# Side-chain swaps in a nanobody against a polyketide cyclase family protein

The target is a polyketide cyclase/dehydrase/lipid transport protein from Pseudomonadota.

Target sequence: MSAWSKSYSHDIEAESSVVWSVLIDTATWKDWNAGVKSIQIEGDFIAGTHFAMELPDGDIIHSKLVSVVAQQRFTDESKLGETIIQVEHRIEPIAENKTRVIYAIDVRGPESQVIGEAVSEDFPSVMENLGKYIAHKRN

Starting nanobody sequence: QLQLVESGGGLVQAGGSMRLSCAASRNKNFLYQGWHRQAPGKQRELVAKILLGDITYADSVKGRFTISRDNTKNTVYLQMNSLKVEDTAVYYCAARTMGQEGHYWGQGTQVTVSS

Co-folded model of the target and the binder:
Amino acid sequence: MSAWSKSYSHDIEAESSVVWSVLIDTATWKDWNAGVKSIQIEGDFIAGTHFAMELPDGDIIHSKLVSVVAQQRFTDESKLGETIIQVEHRIEPIAENKTRVIYAIDVRGPESQVIGEAVSEDFPSVMENLGKYIAHKRN
Amino acid sequence: QLQLVESGGGLVQAGGSMRLSCAASRNKNFLYQGWHRQAPGKQRELVAKILLGDITYADSVKGRFTISRDNTKNTVYLQMNSLKVEDTAVYYCAARTMGQEGHYWGQGTQVTVSS
Repeated sequence: MSAWSKSYSHDIEAESSVVWSVLIDTATWKDWNAGVKSIQIEGDFIAGTHFAMELPDGDIIHSKLVSVVAQQRFTDESKLGETIIQVEHRIEPIAENKTRVIYAIDVRGPESQVIGEAVSEDFPSVMENLGKYIAHKRN
Repeated sequence: QLQLVESGGGLVQAGGSMRLSCAASRNKNFLYQGWHRQAPGKQRELVAKILLGDITYADSVKGRFTISRDNTKNTVYLQMNSLKVEDTAVYYCAARTMGQEGHYWGQGTQVTVSS
């Protein structure tokens, strides 16, 4: 069985509750995540809820929230043929007004490395832009 | 900068086969790789694409065309079987990365199908 995983982190100068509020507000994703044109979520931000991610060119990726632990982390899952992609989005308070954001991707199935690298290529810039978005919002 | 180079086009008789190749100038894992075509006086249309491993074909080519890729050669292929005069067009290779500035097009290769 083919499997591939990798983690990325970025520190943001903000309280963890602020970072969390932006992370789970799917309406903001288009404003700090260049890979997202829009999000259509089918209910509350809880485990079991499906959402559709529209890419800038109009293609749609269908995903499901498989885990949500309030103020700590959530994981979404996308199935592409026989390949399963999970991305965990985790936050950790590391100091007063400083939060570590971790994106951990796990891909299982055919072409897991190629797909995992393609999906996660922009994670560093996405997390950096999340931090910039939060900084602009607070100033 | 990253370039896509098509090859394999030309003249073929109806009913024949042809394979197009699209090589990337450097190693890159693309979100999207695909083939489009444009016949004279028509809009460019999707022929086949690979989006994160999911393959989609235009209805007009299903069962006749096959898209595939060889990641060791940074190359995507379009195998075209049972060619029809209607398949005559310039064929363009396209690829995208996750970022907005990651959209790439080849220069195009002419495919002409004669009766």

All structures and binding effects here are computed estimates that no experiment has tested.

## 1. Asn29Arg/Asp54Met

For the Asn29Arg/Asp54Met mutant, predicted binding deteriorates sharply. In the parent sequence, the best design so far, CDR1 Asn29 rests against target helix residues Val114, Glu117 and Ala118 and hydrogen-bonds to Glu117, while CDR2 Asp54 meets target Leu80. The longer replacements may fit poorly, but the mutant has no reliable pose to show how.

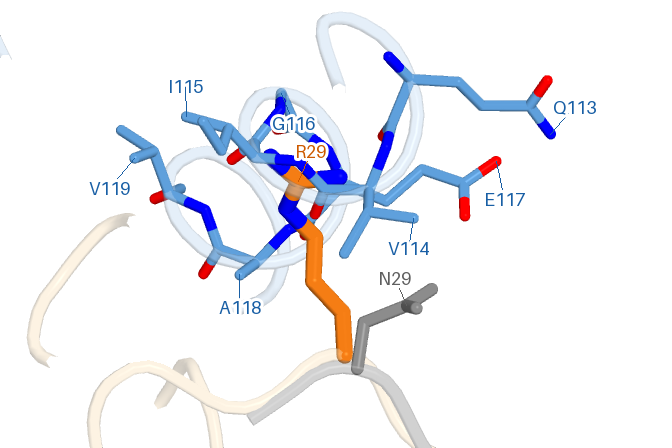
Asn29Arg overlaid on the parent pose near target Val114, Glu117 and Ala118, with the old side chain gray, the new one orange and the target blue. Throughout, dashed lines are the polar contacts of just the one model drawn; some don't hold up in repeat predictions, and the text doesn't count them.

## 2. Gly99Tyr

The Gly99Tyr mutant is predicted to bind much less strongly. Gly99 in CDR3 has no consistent target partner, and with tyrosine the binding geometry becomes uncertain. The loop may lack room for an aromatic ring.

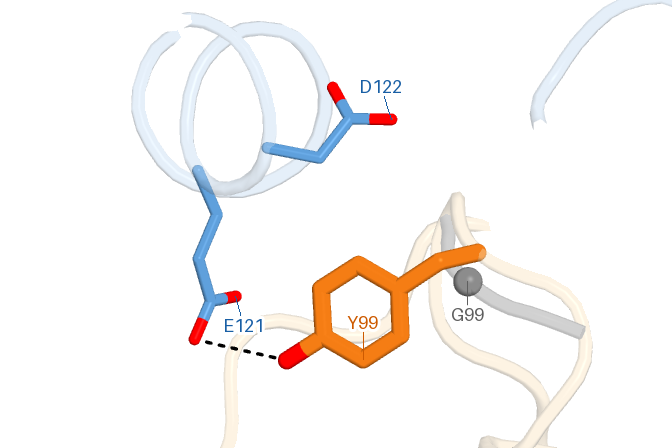
Gly99Tyr with target Glu121 and Asp122.

## 3. Leu52Met

Leu52Met seems to hurt modeled binding badly. Leu52 in CDR2 sits against the hydrophobic target residues Leu80 and Val119. Methionine is also nonpolar, yet yields no dependable complex, suggesting that leucine's branched shape matters.

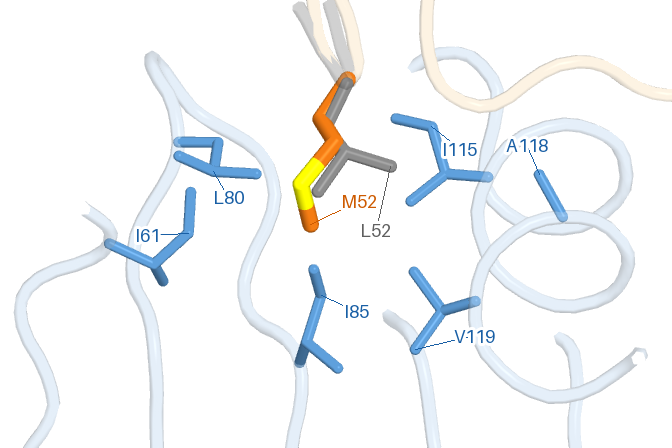
Leu52Met among target Leu80, Ile85, Ile115 and Val119.

## 4. Arg96Ser

With Arg96Ser, computed binding deteriorates. Arg96 in CDR3 forms salt bridges with target Asp57 and Asp59. Serine leaves the pose unsettled, plausibly because this acidic pair loses a positive partner.

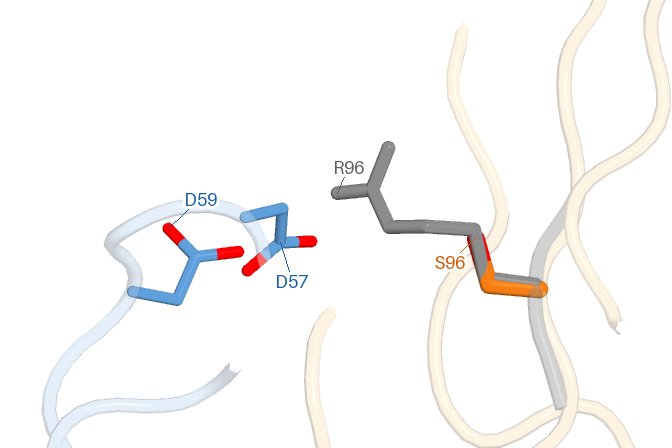
Arg96Ser overlaid on the parent pose beside target Asp57 and Asp59.

## 5. Leu31Val/Lys49Asn

The Leu31Val/Lys49Asn mutant is expected to bind far less strongly. CDR1 Leu31 only grazes target Leu55 and Ala118, whereas CDR2 Lys49 forms a salt bridge with target Asp59. Losing that charge could explain the drop, but the new pose is unreliable and neither swap is tested alone.

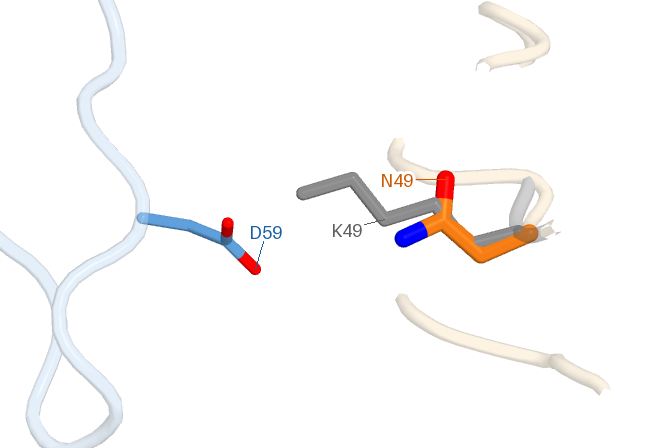
Lys49Asn overlaid on the parent pose beside target Asp59.

## 6. Asn29Ile/Met98Leu

Asn29Ile/Met98Leu appears to damage predicted binding severely. Isoleucine cannot reproduce the side-chain hydrogen bonding of Asn29, which engages target Glu117, and leucine reshapes the CDR3 residue lying against target Asp122. No trustworthy pose emerges, and either swap could be responsible.

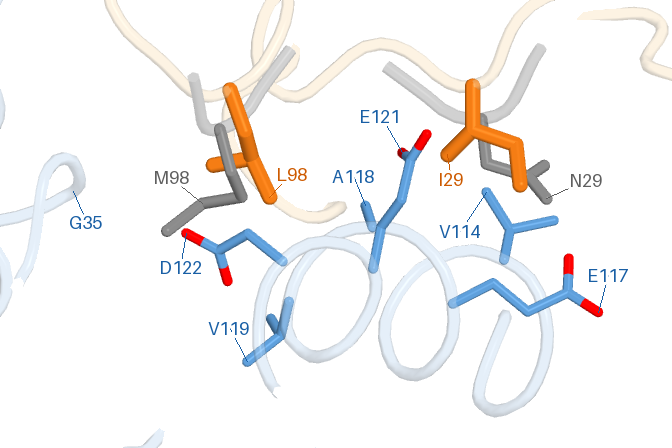
Asn29Ile/Met98Leu with target Val114, Glu117, Ala118 and Asp122.

## 7. Asp54Met

For Asp54Met alone, modeled binding falls steeply. Aspartate touches target Leu80, which might seem to invite a hydrophobic replacement, yet the methionine mutant cannot be placed with confidence. This swap could account for the first mutant's decline, so the effect of Asn29Arg remains unknown.

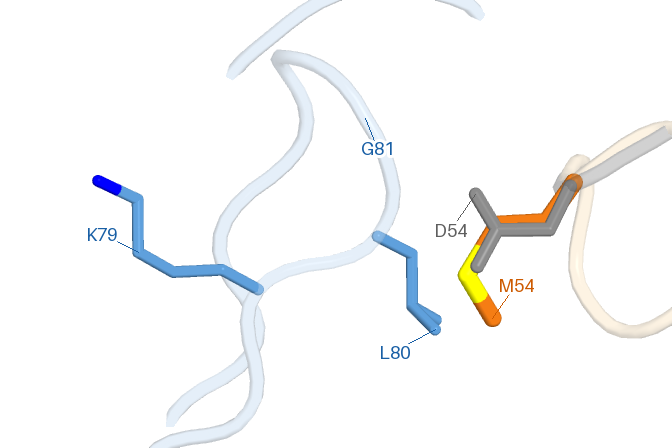
Asp54Met overlaid on the parent pose near target Lys79, Leu80 and Gly81.

## 8. Lys28Ser

The Lys28Ser mutant is predicted to bind about as strongly as the parent sequence. CDR1 Lys28 forms a salt bridge with target Glu121, while serine finds no lasting contact. The bridge apparently adds little, as is common for charge pairs exposed to water. The parent sequence keeps its lysine.

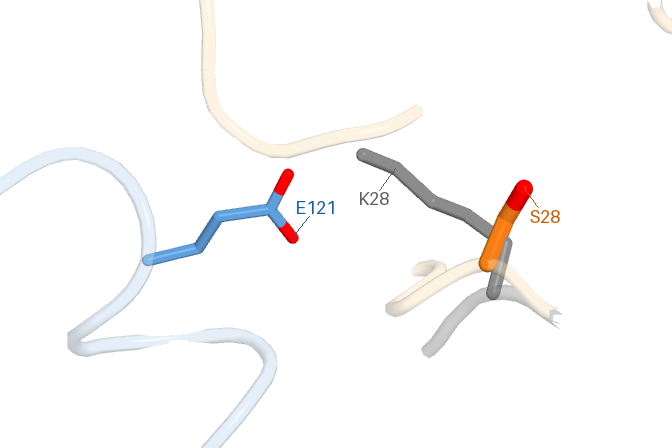
Lys28Ser beside target Glu121.

## 9. Leu31Ala

Leu31Ala seems to help computed binding greatly. Leucine brushes target Leu55 and Ala118, and alanine retains only the light touch on Ala118. Elsewhere, binder Asn29 gains packing and a hydrogen bond with target Glu121, and binder His103 gains a hydrogen bond to target Asp57. Binder Lys28 and Met98 release target Glu121 and Asp122, respectively.

A smaller side chain may let the surrounding loops settle more favorably. This mutant becomes the parent sequence.

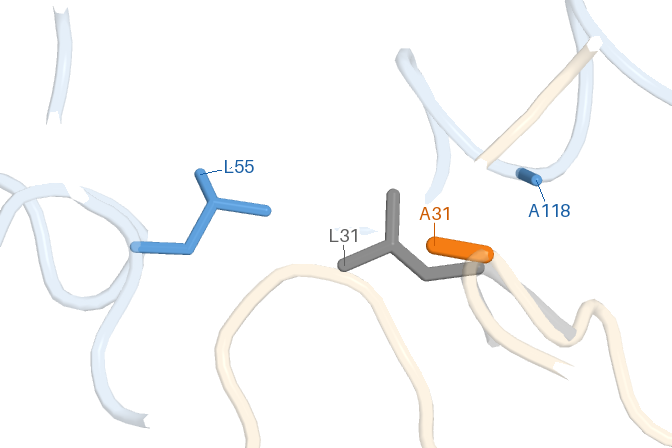
Leu31Ala with target Leu55 and Ala118.

## 10. Arg96Tyr/Glu101Phe

With Arg96Tyr/Glu101Phe, predicted binding deteriorates drastically. Tyrosine cannot keep arginine's salt bridges to target Asp57 and Asp59, and phenylalanine replaces a CDR3 glutamate that merely skims target Pro56. The resulting pose is uncertain, but two uncharged rings seem a poor match for this acidic stretch.

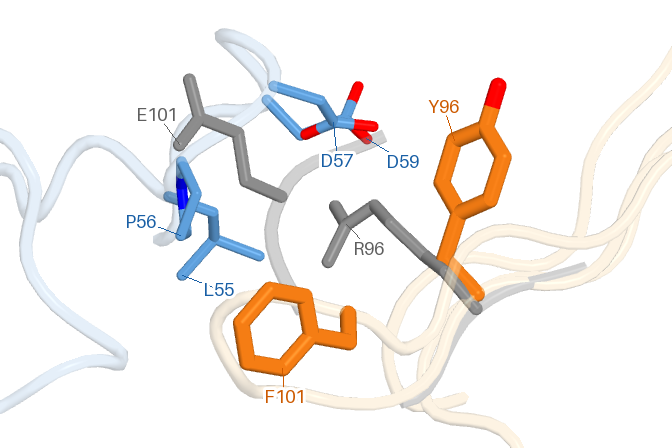
Arg96Tyr/Glu101Phe overlaid on the parent pose near target Pro56, Asp57 and Asp59.

## 11. Asp54Asn

The Asp54Asn mutant is expected to bind less strongly. Asparagine preserves the contact with target Leu80 and adds a hydrogen bond to the backbone of target Gly81, so the contacts do not explain the loss. Both replacements tried here remove a negative charge, which may be what counts.

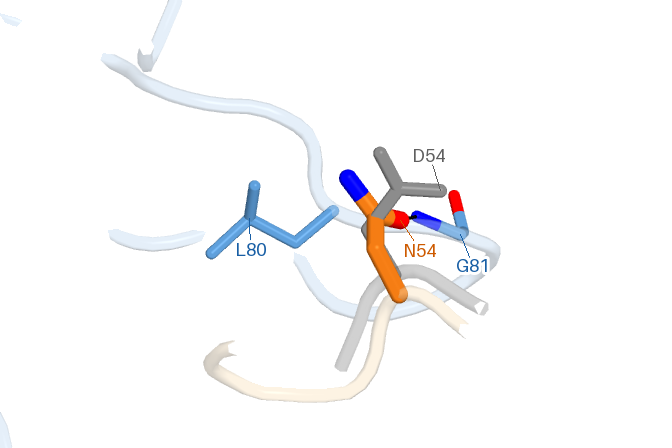
Asp54Asn beside target Leu80 and Gly81.

## 12. Arg96Leu

Arg96Leu looks very harmful to modeled binding. Leucine offers target Asp57 and Asp59 neither charge nor side-chain hydrogen bonds in place of arginine's salt bridges, and no convincing complex results. These carboxylates appear to need polar partners.

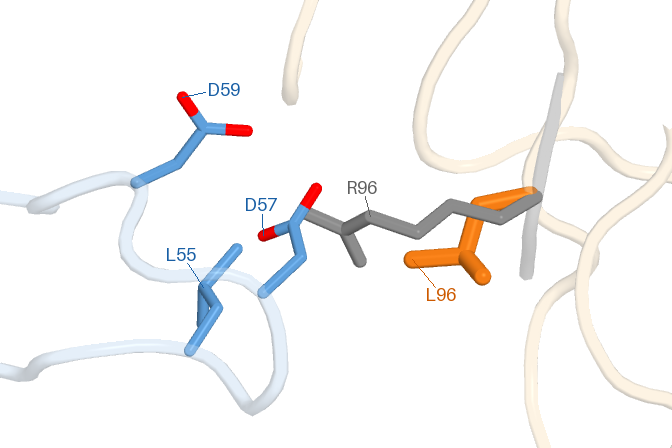
Arg96Leu overlaid on the parent pose near target Leu55, Asp57 and Asp59.

## 13. Gly99Ser

For the Gly99Ser mutant, predicted binding improves. In the current parent sequence, Gly99 makes glancing contact with target Ala34, Gly35, Pro56 and Asp122. Serine rests more firmly on Ala34, perhaps filling a small gap beside that target loop. The swap joins Leu31Ala in the parent sequence.

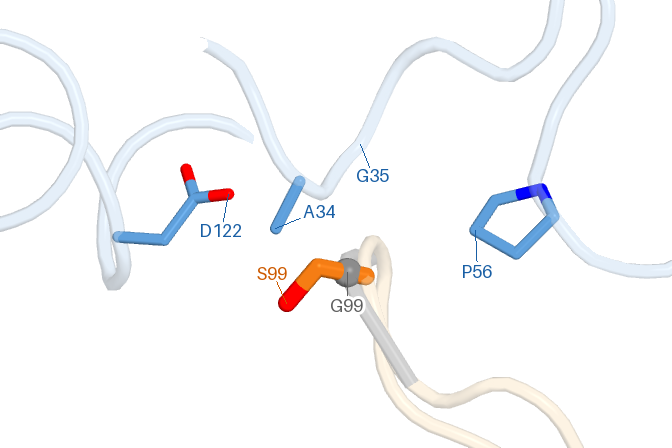
Gly99Ser among target Ala34, Gly35, Pro56 and Asp122.

## 14. Ser99Tyr

The Ser99Tyr mutant is computed to bind less strongly. Tyrosine trades target Ala34 for Asn33, Gly35, Met53, Asp122, Phe123 and Val126, and its backbone hydrogen-bonds to Asp122.

The pose shifts, however. Binder Lys28, Leu51 and Thr97 gain contacts, but binder Leu52 loses target Ile115, Asp54 leaves target Leu80, and framework Arg69 loses its salt bridge to target Glu111. Accommodating the ring seems to cost more elsewhere than it earns locally.

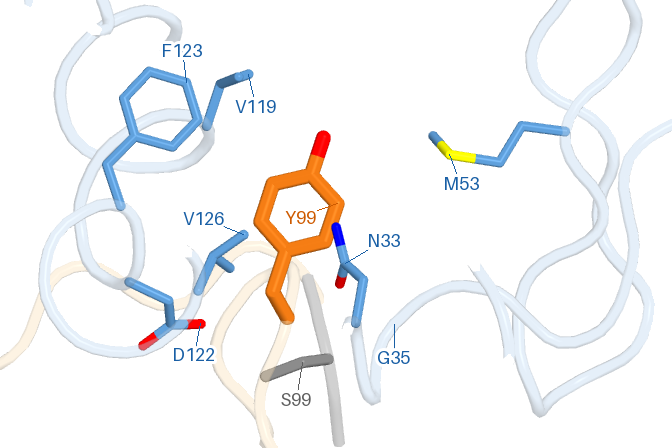
Ser99Tyr among target Asn33, Gly35, Met53, Asp122, Phe123 and Val126.

## 15. Ala31Met

Ala31Met seems to weaken predicted binding greatly. Where alanine just reaches target Ala118, methionine presses against target Leu55. Binder Asn29 moves its hydrogen bond from target Glu121 back to Glu117, Met98 returns to target Asp122, and Ser99 loses target Ala34. This partial return to the starting arrangement supports the idea that bulk at binder position 31 hinders neighboring loops.

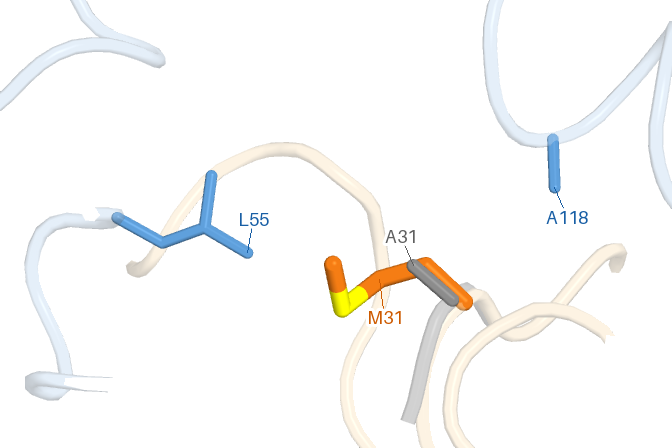
Ala31Met with target Leu55 and Ala118.

## 16. Arg96Ser/His103Lys

With Arg96Ser/His103Lys, modeled binding improves. In CDR3, Lys103 replaces histidine's hydrogen bond to target Asp57 with salt bridges to both Asp57 and Asp59, while Ser96 touches and hydrogen-bonds to Asp57. Binder Tyr32 now meets target Asp59, and binder Met98 lies against target Ile61 and Val119.

Arg96Ser alone is unfavorable in the starting sequence, so lysine plausibly compensates by supplying the charge from another position. His103Lys is never tested alone, however, so the gain belongs to the pair. Both swaps are kept.

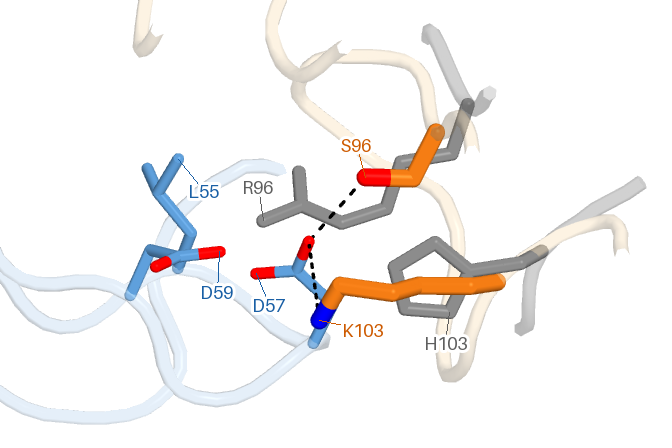
Arg96Ser/His103Lys with target Leu55, Asp57 and Asp59.

## What the predictions favor

The best design overall is Leu31Ala/Arg96Ser/Gly99Ser/His103Lys, with a confidently modeled interface and far better predicted binding than the start.

Final sequence: QLQLVESGGGLVQAGGSMRLSCAASRNKNFAYQGWHRQAPGKQRELVAKILLGDITYADSVKGRFTISRDNTKNTVYLQMNSLKVEDTAVYYCAASTMSQEGKYWGQGTQVTVSS

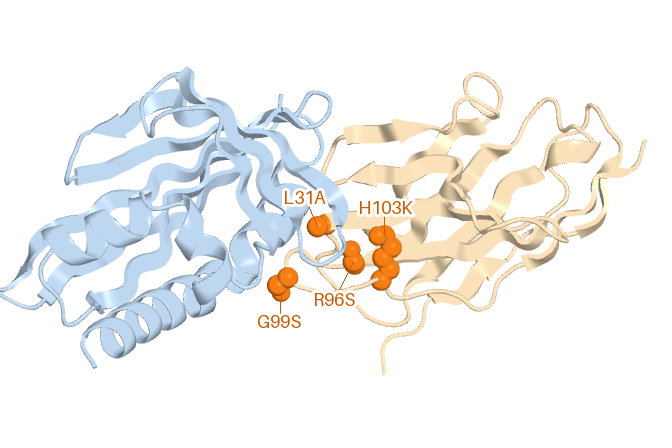
The final complex, with the target pale blue, the binder pale orange and side chains that differ from the start as orange spheres.

The predictions favor positive charge facing target Asp57 and Asp59, supplied by binder Lys49 and Lys103 with Ser96 as a polar neighbor. They also favor nonpolar cover for the target's hydrophobic surface, with binder Leu52 on Leu80, Ile115 and Val119, and binder Met98 on Leu55, Ile61 and Val119. Binder Asn29 hydrogen-bonds to the target helix at Glu121, while framework Arg69 and Asn71 hold target Glu111.

On the binder, small residues fare best at positions 31 and 99, namely alanine and serine, and position 54 prefers aspartate. The predictions argue against bulk at 31 or 99, methionine at 52, and removing the positive charge at 96 without replacing it nearby.